The target is an ancillary SecYEG translocon subunit from Idiomarinaceae, and the sequence used may be only one of its domains. The binder covers a mostly greasy surface built from several helices. One helix offers a strip of small and aliphatic residues, and others add aromatic and aliphatic side chains, with acidic and basic residues scattered around them. Everything here, structures and outcomes alike, is computed by a model, and none of it has been measured at the bench.

The target sequence: MENEDQQVEQIKAFIKEYGPWVVAGLVIGLGSLFGWRYYQDNQLAAAQERTDSYQAMMDSLQFAEGAEAIAQSESVAAQLAGSEQGALAFMQLAQVAINNGDLDGAKGFLNNALGSTKVTELQALINVRLARIAMSANDFTAAESHLNAVTSSAFEGLVSELRGDLQFAQGNFSAARNAYEIAATNQGESASPYLQMKIDNLAGQE

The binder is a minibinder of 77 residues that folds into three helices. Its starting sequence: DEEEEKKLEELAKKLFAIFAIYYENGDDEDSEVVLKALTEDVIRELKELYEGTDNPELQPVLELFIIAMAEIAKALQ

Predicted starting complex, target first:
């Protein structure tokens, strides 16, 4: 019977849709355990207030698109600066700015996010997004600088693919191929289906 | 103890980052790469804390978190 393939896909879709809420439950559970053990209600209350402020901002942005909603959310994000909630708030504002075509605003928000987080993996994501913005503005020097700021070998496959994109955008097709091949090696069997298409596309350009 | 509390605080920051990225950007290719790396890092840290703690109230919570995060990691592959 072939229902197991359909069940696996249904389970993956369920987890992808509800996975964030599972993680949210774990965060709440950890925070409750942490606060209960230490009598430090001020630190727990401050963290809860930051999370509530972040959530209120996200709800506001979901329902409003105008400059006033963005300005209010920017004020909330600035109050959260220096926290992980602040970093994520600035990243969301950057996405809204990108959707509105404001790439200079997006760059500003992402730089604020980068300064607000100490989580290395989040810094890598922010730098990748800054690199993509720089490439879209044809600022290839800035794009390369942001990619170089991602130093962890865990992201070599992602960074090398973006270096390939950077070289391709500049017409350096031989260098682009070299970078894409490094990316393919580092991504392995988990490689993006688009990576092979990028490599195949170079055959027509070289 | 104080070292254990600091590790729990750092884990909470990483879990919140996972939640926010996953909730808002789950289909983005860059976010998926980062989510895989961050989830694997959290699982490793949870296992280290689980094996290093003698707190009987904390051990079952950490075991539950490890199981739940392992399912998340499996779904991200």
């Amino acid at each position: 019977m072939e229902n197991e393939d359909q069940q696996v896909e249904q389970i993956k879709a369920f987890i992808k849709e509800y996975g964030p809420w599972v993680v949210a439950g774990l965060v709440i559970g950890l925070g409750s355990l942490f606060g209960w053990r230490y009598y430090q209600d001020n630190q727990l209350a401050a963290a809860q207030e930051r999370t509530d402020s972040y959530q209120a901002m996200m709800d506001s942005l979901q329902f409003a698109e105008g400059a006033e909603a963005i300005a209010q959310s920017e004020s909330v994000a600035a109050q959260l600066a220096g926290s992980e909630q602040g970093a994520l708030a600035f990243m969301q504002l950057a996405q809204v700015a990108i959707n509105n075509g404001d790439l200079d605003g997006a760059k500003g928000f992402l730089n604020n996010a980068l300064g607000s987080t100490k989580v290395t993996e989040l810094q890598a994501l922010i730098n990748v997004r800054l690199a993509r913005i720089a490439m879209s503005a044809n600022d290839f020097t800035a794009a390369e600088s942001h990619l170089n700021a991602v130093t962890s070998s865990a992201f070599e496959g992602l960074v090398s693919e973006l270096r390939g994109d950077l070289q391709f955008a500049q017409g350096n097709f031989s260098a682009a191929r070299n970078a894409y091949e490094i990316a393919a090696t580092n991504q392995g069997e988990s490689a993006s289906p688009y990576l092979q298409m990028k490599i195949d596309n170079l055959a027509g350009q070289e | 103890d104080e070292e254990e509390e600091k590790k729990l605080e750092e884990l909470a920051k990483k879990l919140f980052a996972i939640f926010a990225i996953y909730y808002e950007n789950g289909d983005d290719e860059d976010s998926e790469v980062v989510l895989k790396a961050l989830t694997e890092d959290v699982i490793r840290e949870l296992k280290e804390l689980y094996e290093g703690t003698d707190n009987p109230e904390l051990q079952p919570v950490l075991e539950l978190f490890i199981i739940a995060m392992a399912e998340i990691a499996k779904a991200l592959q």

On the target, the greasy strip runs from I15 to F34. Beside it lie Y54, M58, Q85 and L88, then L122, L125, F155 and L158. The charged residues are K16, R129 and R132 on the basic side, and E84 and E121 on the acidic side.

The binder's helix 1 runs through the middle of this surface, with F16, F19, I21 and Y22 facing the target. Helix 2 places V33 and V34 near target F155, while D27, D28 and D30 pair with target K16, R129 and R132. Helix 3 lays L58, F65 and M69 along target L26, L30 and L33. Each step below is compared with the incumbent, the best design so far.

## Step 1: F19→M

This mutation swaps an aromatic side chain in the middle of helix 1 for a flexible aliphatic one. The predicted effect is close to neutral, and the incumbent stays. F19 rests against target P20, V23 and A24; M19 keeps V23 and A24 but loses P20. Both side chains are large and nonpolar, which probably explains why so little changes.

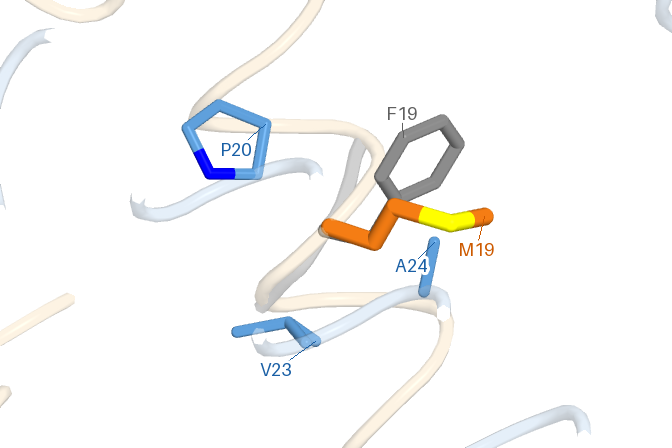
F19→M in helix 1, with the old side chain gray, the new one orange and target residues P20, V23 and A24 blue. Throughout, dashed lines are the polar contacts of just the one model drawn; a bond that most other predictions lack is treated as absent in the text.

## Step 2: E5→A/F19→K/Y22→F

All three mutations are in helix 1. Together they leave the modelled interaction about where it was, so the incumbent is kept. E5 hydrogen-bonds to target Y38, and A5 only touches it. K19 gives up F19's greasy contacts and gains a hydrogen bond to target Q55. Y22 hydrogen-bonds to the backbone of target I15 and lies on K16, G19 and P20, whereas F22 holds no steady contact. The new polar contact may offset some of the losses, but the three effects cannot be separated.

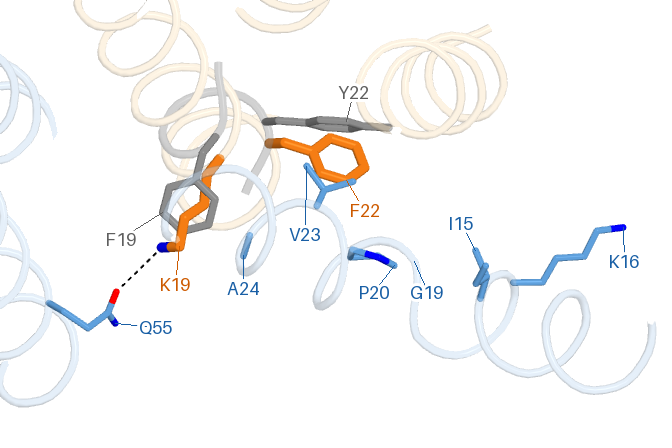
F19→K and Y22→F, shown with target residues I15, K16, G19, P20, V23, A24 and Q55.

## Step 3: D1→Y/A12→L/K14→V

One mutation is at the loose N-terminus and two are in helix 1. The calculation strongly disfavors the set, and the incumbent remains. Beforehand, D1 grazes target R37, A12 grazes L30, and K14 lies against V119. Afterwards the model no longer settles on a trustworthy complex, so there are no new contacts to interpret. All three replacements are more hydrophobic than the originals and two remove a charge, but nothing here shows which one does the damage.

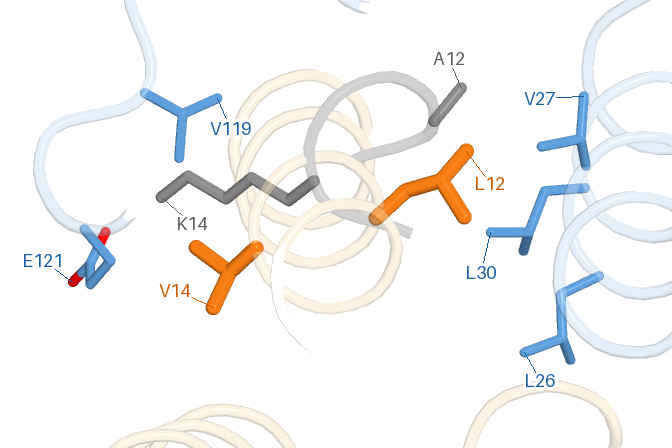
A12→L and K14→V in helix 1, near target residues L26, V27, L30, V119 and E121.

## Step 4: E4→Q/F19→I/V34→R

Two of these mutations are in helix 1, and V34→R is in helix 2. The result is a large predicted loss, and the incumbent is unchanged. E4 has no steady partner to begin with. F19 covers target P20, V23 and A24, and V34 sits against E121, L125 and F155. The combined variant again yields no dependable complex. R34 would bring a charge toward greasy L125 and F155, which is a plausible problem even with acidic E121 nearby, but the other two mutations cannot be cleared.

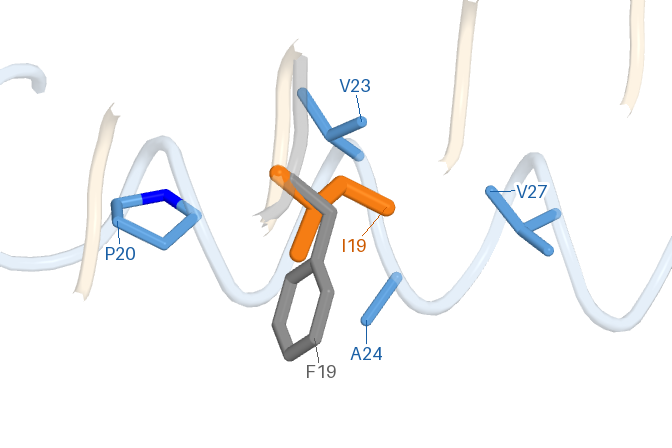
F19→I laid onto the earlier design's pose, with target residues P20, V23, A24 and V27.

## Step 5: A17→I

This single mutation enlarges a small side chain in helix 1. The modelled interaction gets stronger, so I17 is carried forward in a new incumbent. A17 only grazes target L88, while I17 reaches E84, V119 and L122. The likely reason is size and greasiness: isoleucine offers V119 and L122 far more nonpolar surface than alanine can. The gain comes even though A37, in helix 2, loses its contact with target F155.

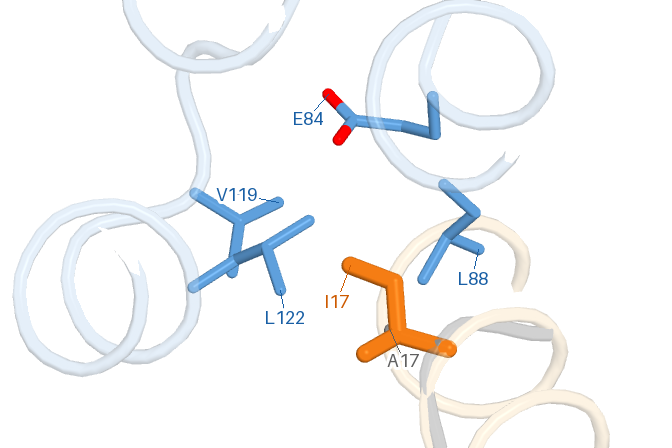
A17→I in helix 1, facing target residues E84, L88, V119 and L122.

## Step 6: E24→K

Here the charge is reversed near the end of helix 1. The calculation sees no real difference, and the incumbent holds. E24 lies against target M58; K24 instead hydrogen-bonds to target Q92. One modest contact replaces another, so this spot appears to tolerate either charge.

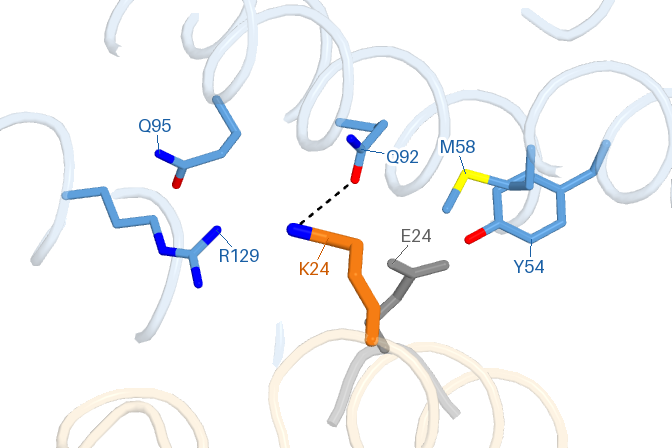
E24→K near the end of helix 1, with target residues Y54, M58, Q92, Q95 and R129.

## Step 7: L8→A/A20→M/Y22→N

All three mutations fall in helix 1. The modelled interaction gets weaker, and the incumbent stays. L8 touches target Y38, while A8 shifts to L30 and F34. M20 keeps the Y54 and L88 contacts of A20. Y22 covers G19 and P20, but N22 merely grazes K12 and I15. Nearby, I18 loses V23 and Y23 loses P20. Replacing an aromatic ring with a small polar group on a greasy patch is a plausible cause, though the grouping prevents a firm verdict.

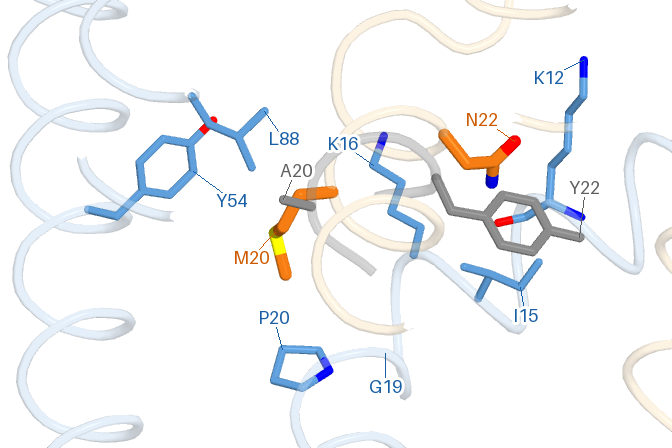
A20→M and Y22→N, with target residues K12, I15, K16, G19, P20, Y54 and L88.

## Step 8: L38→V

This mutation trims one side chain in helix 2. It is disfavored by the calculation, and L38 is retained. Both L38 and V38 lie against target E121, so the direct contact looks much the same. Elsewhere, E57 gains target W36 and Y23 loses P20. Valine's smaller nonpolar surface may matter, but the contacts do not settle the question.

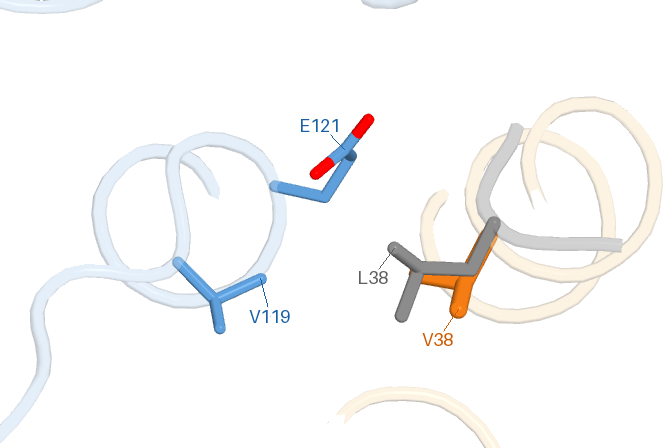
L38→V in helix 2, beside target residues V119 and E121.

## Step 9: V34→L/D41→E/V61→S

Two mutations are in helix 2 and V61→S is in helix 3. The set brings a predicted gain, and all three are carried forward in a new incumbent. L34 keeps V34's contacts with target E121, L125 and F155 and adds L122. E41, like D41, remains close to E121, an unfavorable pairing of like charges. S61 still touches L33, as V61 does. Leucine's larger greasy side chain is the most visible improvement, but the mutations were never tested apart.

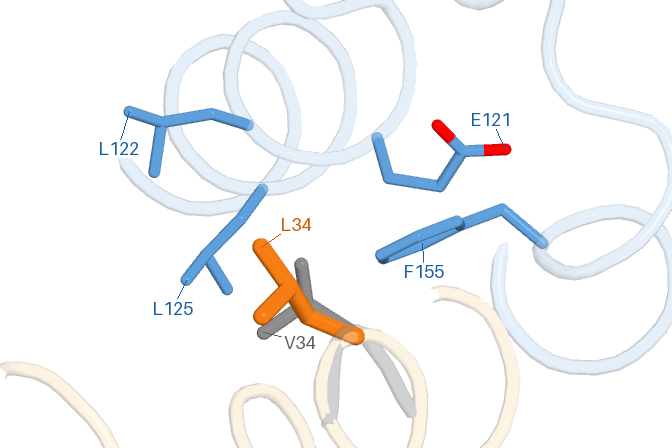
V34→L in helix 2, with target residues E121, L122, L125 and F155.

## Step 10: I66→Y

This is a single mutation in helix 3. The predicted effect is negative, and I66 stays. Neither I66 nor Y66 has a steady target contact. L15 gains target V27 while S61 loses L33, which hardly accounts for the result. A bulkier, more polar side chain may disturb the binder itself, but the contacts cannot confirm it.

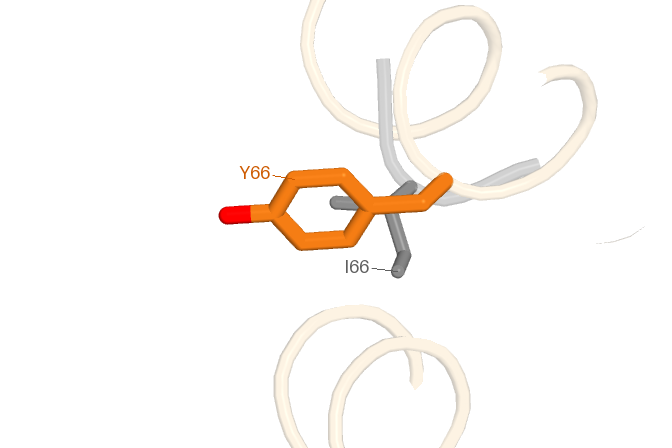
I66→Y in helix 3, where no target residue is close enough to be drawn.

## Step 11: D1→S/Y22→F/S31→Q

The mutations fall at the N-terminus, in helix 1 and at the start of helix 2. Together they weaken the modelled interaction, and the incumbent is kept. S1 grazes target R37, where D1 has no steady contact. F22 keeps P20 but trades G19 for I15. S31 hydrogen-bonds to target R129, whereas Q31 only grazes it and L125. Losing that polar link may contribute, as may the loss of D30's contact with V128 and I72's with V22.

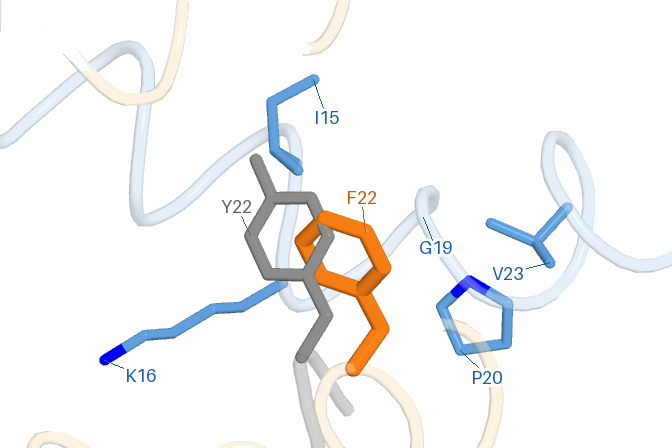
Y22→F in helix 1, with target residues I15, K16, G19, P20 and V23.

## Step 12: I21→F/S31→A/V33→A

One mutation is in helix 1 and two are in helix 2. The set is strongly disfavored, so the incumbent remains. F21 touches more of the target than I21 does, adding M91, L122 and L125 to L88. A31 loses the hydrogen bond to R129, and A33 still meets F155 with a smaller side chain. Contacts by A20, I72 and A75 also disappear. Extra contacts at one position evidently do not guarantee a better prediction for the whole design.

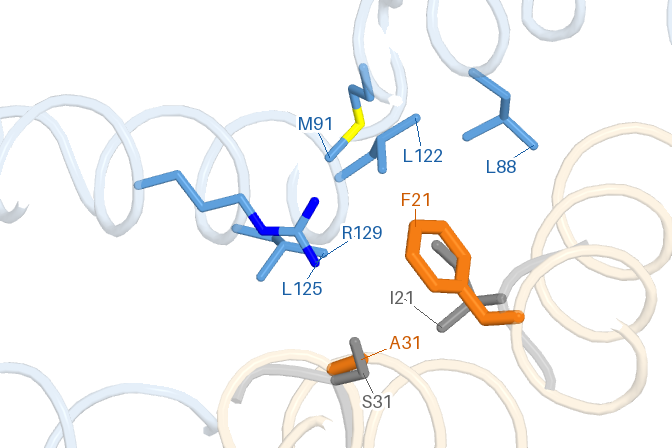
I21→F and S31→A, with target residues L88, M91, L122, L125 and R129.

## Step 13: Y22→W/V33→T/L34→Y

The first mutation is in helix 1 and the others are neighbors in helix 2. The outcome is a large predicted loss, and the incumbent is untouched. In it, Y22 covers target G19 and P20, V33 meets F155, and L34 spans E121, L122, L125 and F155. With the mutations, the model finds no complex it can trust. T33 and Y34 both add polarity beside a greasy patch, which may hurt, but blame cannot be assigned among the three.

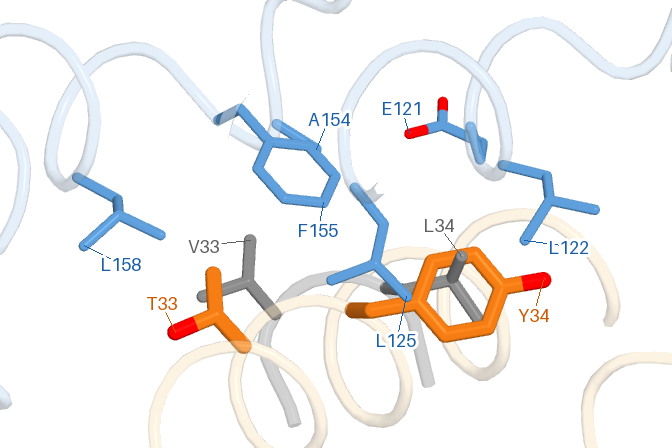
V33→T and L34→Y in helix 2, with target residues E121, L122, L125, A154, F155 and L158.

## Step 14: L11→Y/F16→N/F65→Y

Two mutations are in helix 1 and one is in helix 3. The modelled interaction becomes far weaker, and the incumbent stays. Y11 grazes target L30 just as L11 does, and Y65 keeps F65's contacts with L26, G29 and L30. The clearest change is at position 16: F16 lies firmly against Y54, Q85 and L88, while N16 only grazes Q85 and L88. Losing a large aromatic side chain there is the likeliest contributor, though not an isolated one.

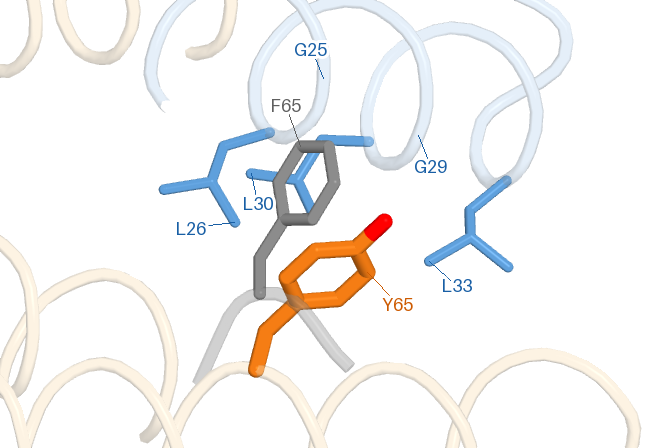
F65→Y in helix 3, with target residues G25, L26, G29, L30 and L33.

## Step 15: A12→V/L15→I/D27→E

Two mutations are in helix 1, and D27→E is in the loop that follows. The predicted effect is roughly nil, and the incumbent is retained. V12 grazes target V27 instead of L30. L15 sits against L30, while I15 only grazes V23. E27 no longer forms the salt bridge that D27 makes with target K16, although its charge is the same. The mutations are chemically mild, which may be why these losses cost so little.

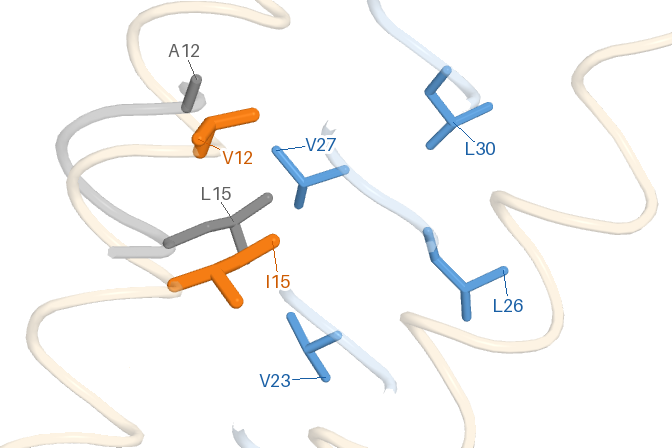
A12→V and L15→I in helix 1, with target residues V23, L26, V27 and L30.

## The final design

The overall best is the incumbent set at step 9. It carries A17→I, V34→L, D41→E and V61→S, and is predicted to be far better than the starting design. Its sequence: DEEEEKKLEELAKKLFIIFAIYYENGDDEDSEVLLKALTEEVIRELKELYEGTDNPELQPSLELFIIAMAEIAKALQ

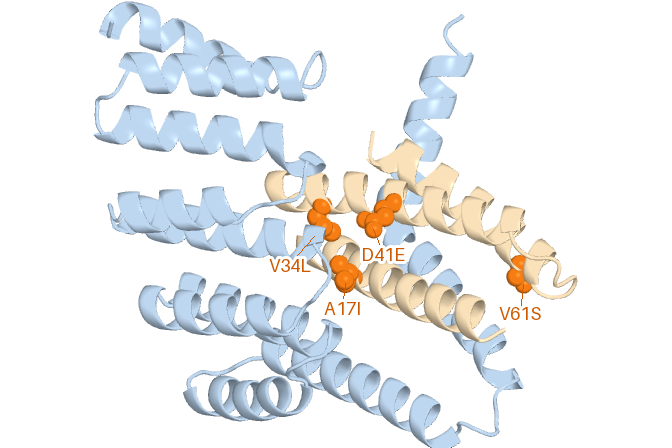
The whole final complex, with the target pale blue, the binder pale orange and the side chains that differ from the start shown as orange spheres.

## What this target wants from a binder

The predictions favor a greasy core with charges at its edge. The best-supported lesson is at position 17, where isoleucine alone improves on alanine by reaching target V119 and L122. Position 34 fits the same pattern: leucine appears in a gain, while arginine and tyrosine appear in large losses, always alongside other mutations. Leucine is also preferred over valine at position 38, a result from a single mutation.

Position 16 probably wants its large aromatic side chain against Y54 and L88. Position 19 is more forgiving: methionine alone is neutral and lysine is tolerated in a group, while isoleucine appears only in a failed group. At position 22, tyrosine is the safest choice, since phenylalanine, asparagine and tryptophan never accompany a gain, though none was tried alone.

Around the edge, S31's hydrogen bond to target R129 seems worth keeping, as both groups that lose it do worse. The acidic residues D28 and D30 pair sensibly with R129 and R132, but were never varied. D27's bridge to K16 looks less critical, and position 24 accepts either charge. E41 still sits near like-charged E121, so a neutral or basic residue there is a reasonable untested idea.

The predictions advise against placing polar or charged groups on the greasy patch around L125 and F155, and against judging a mutation by its contact count alone. I66 touches nothing on the target, yet changing it to tyrosine is still predicted to hurt.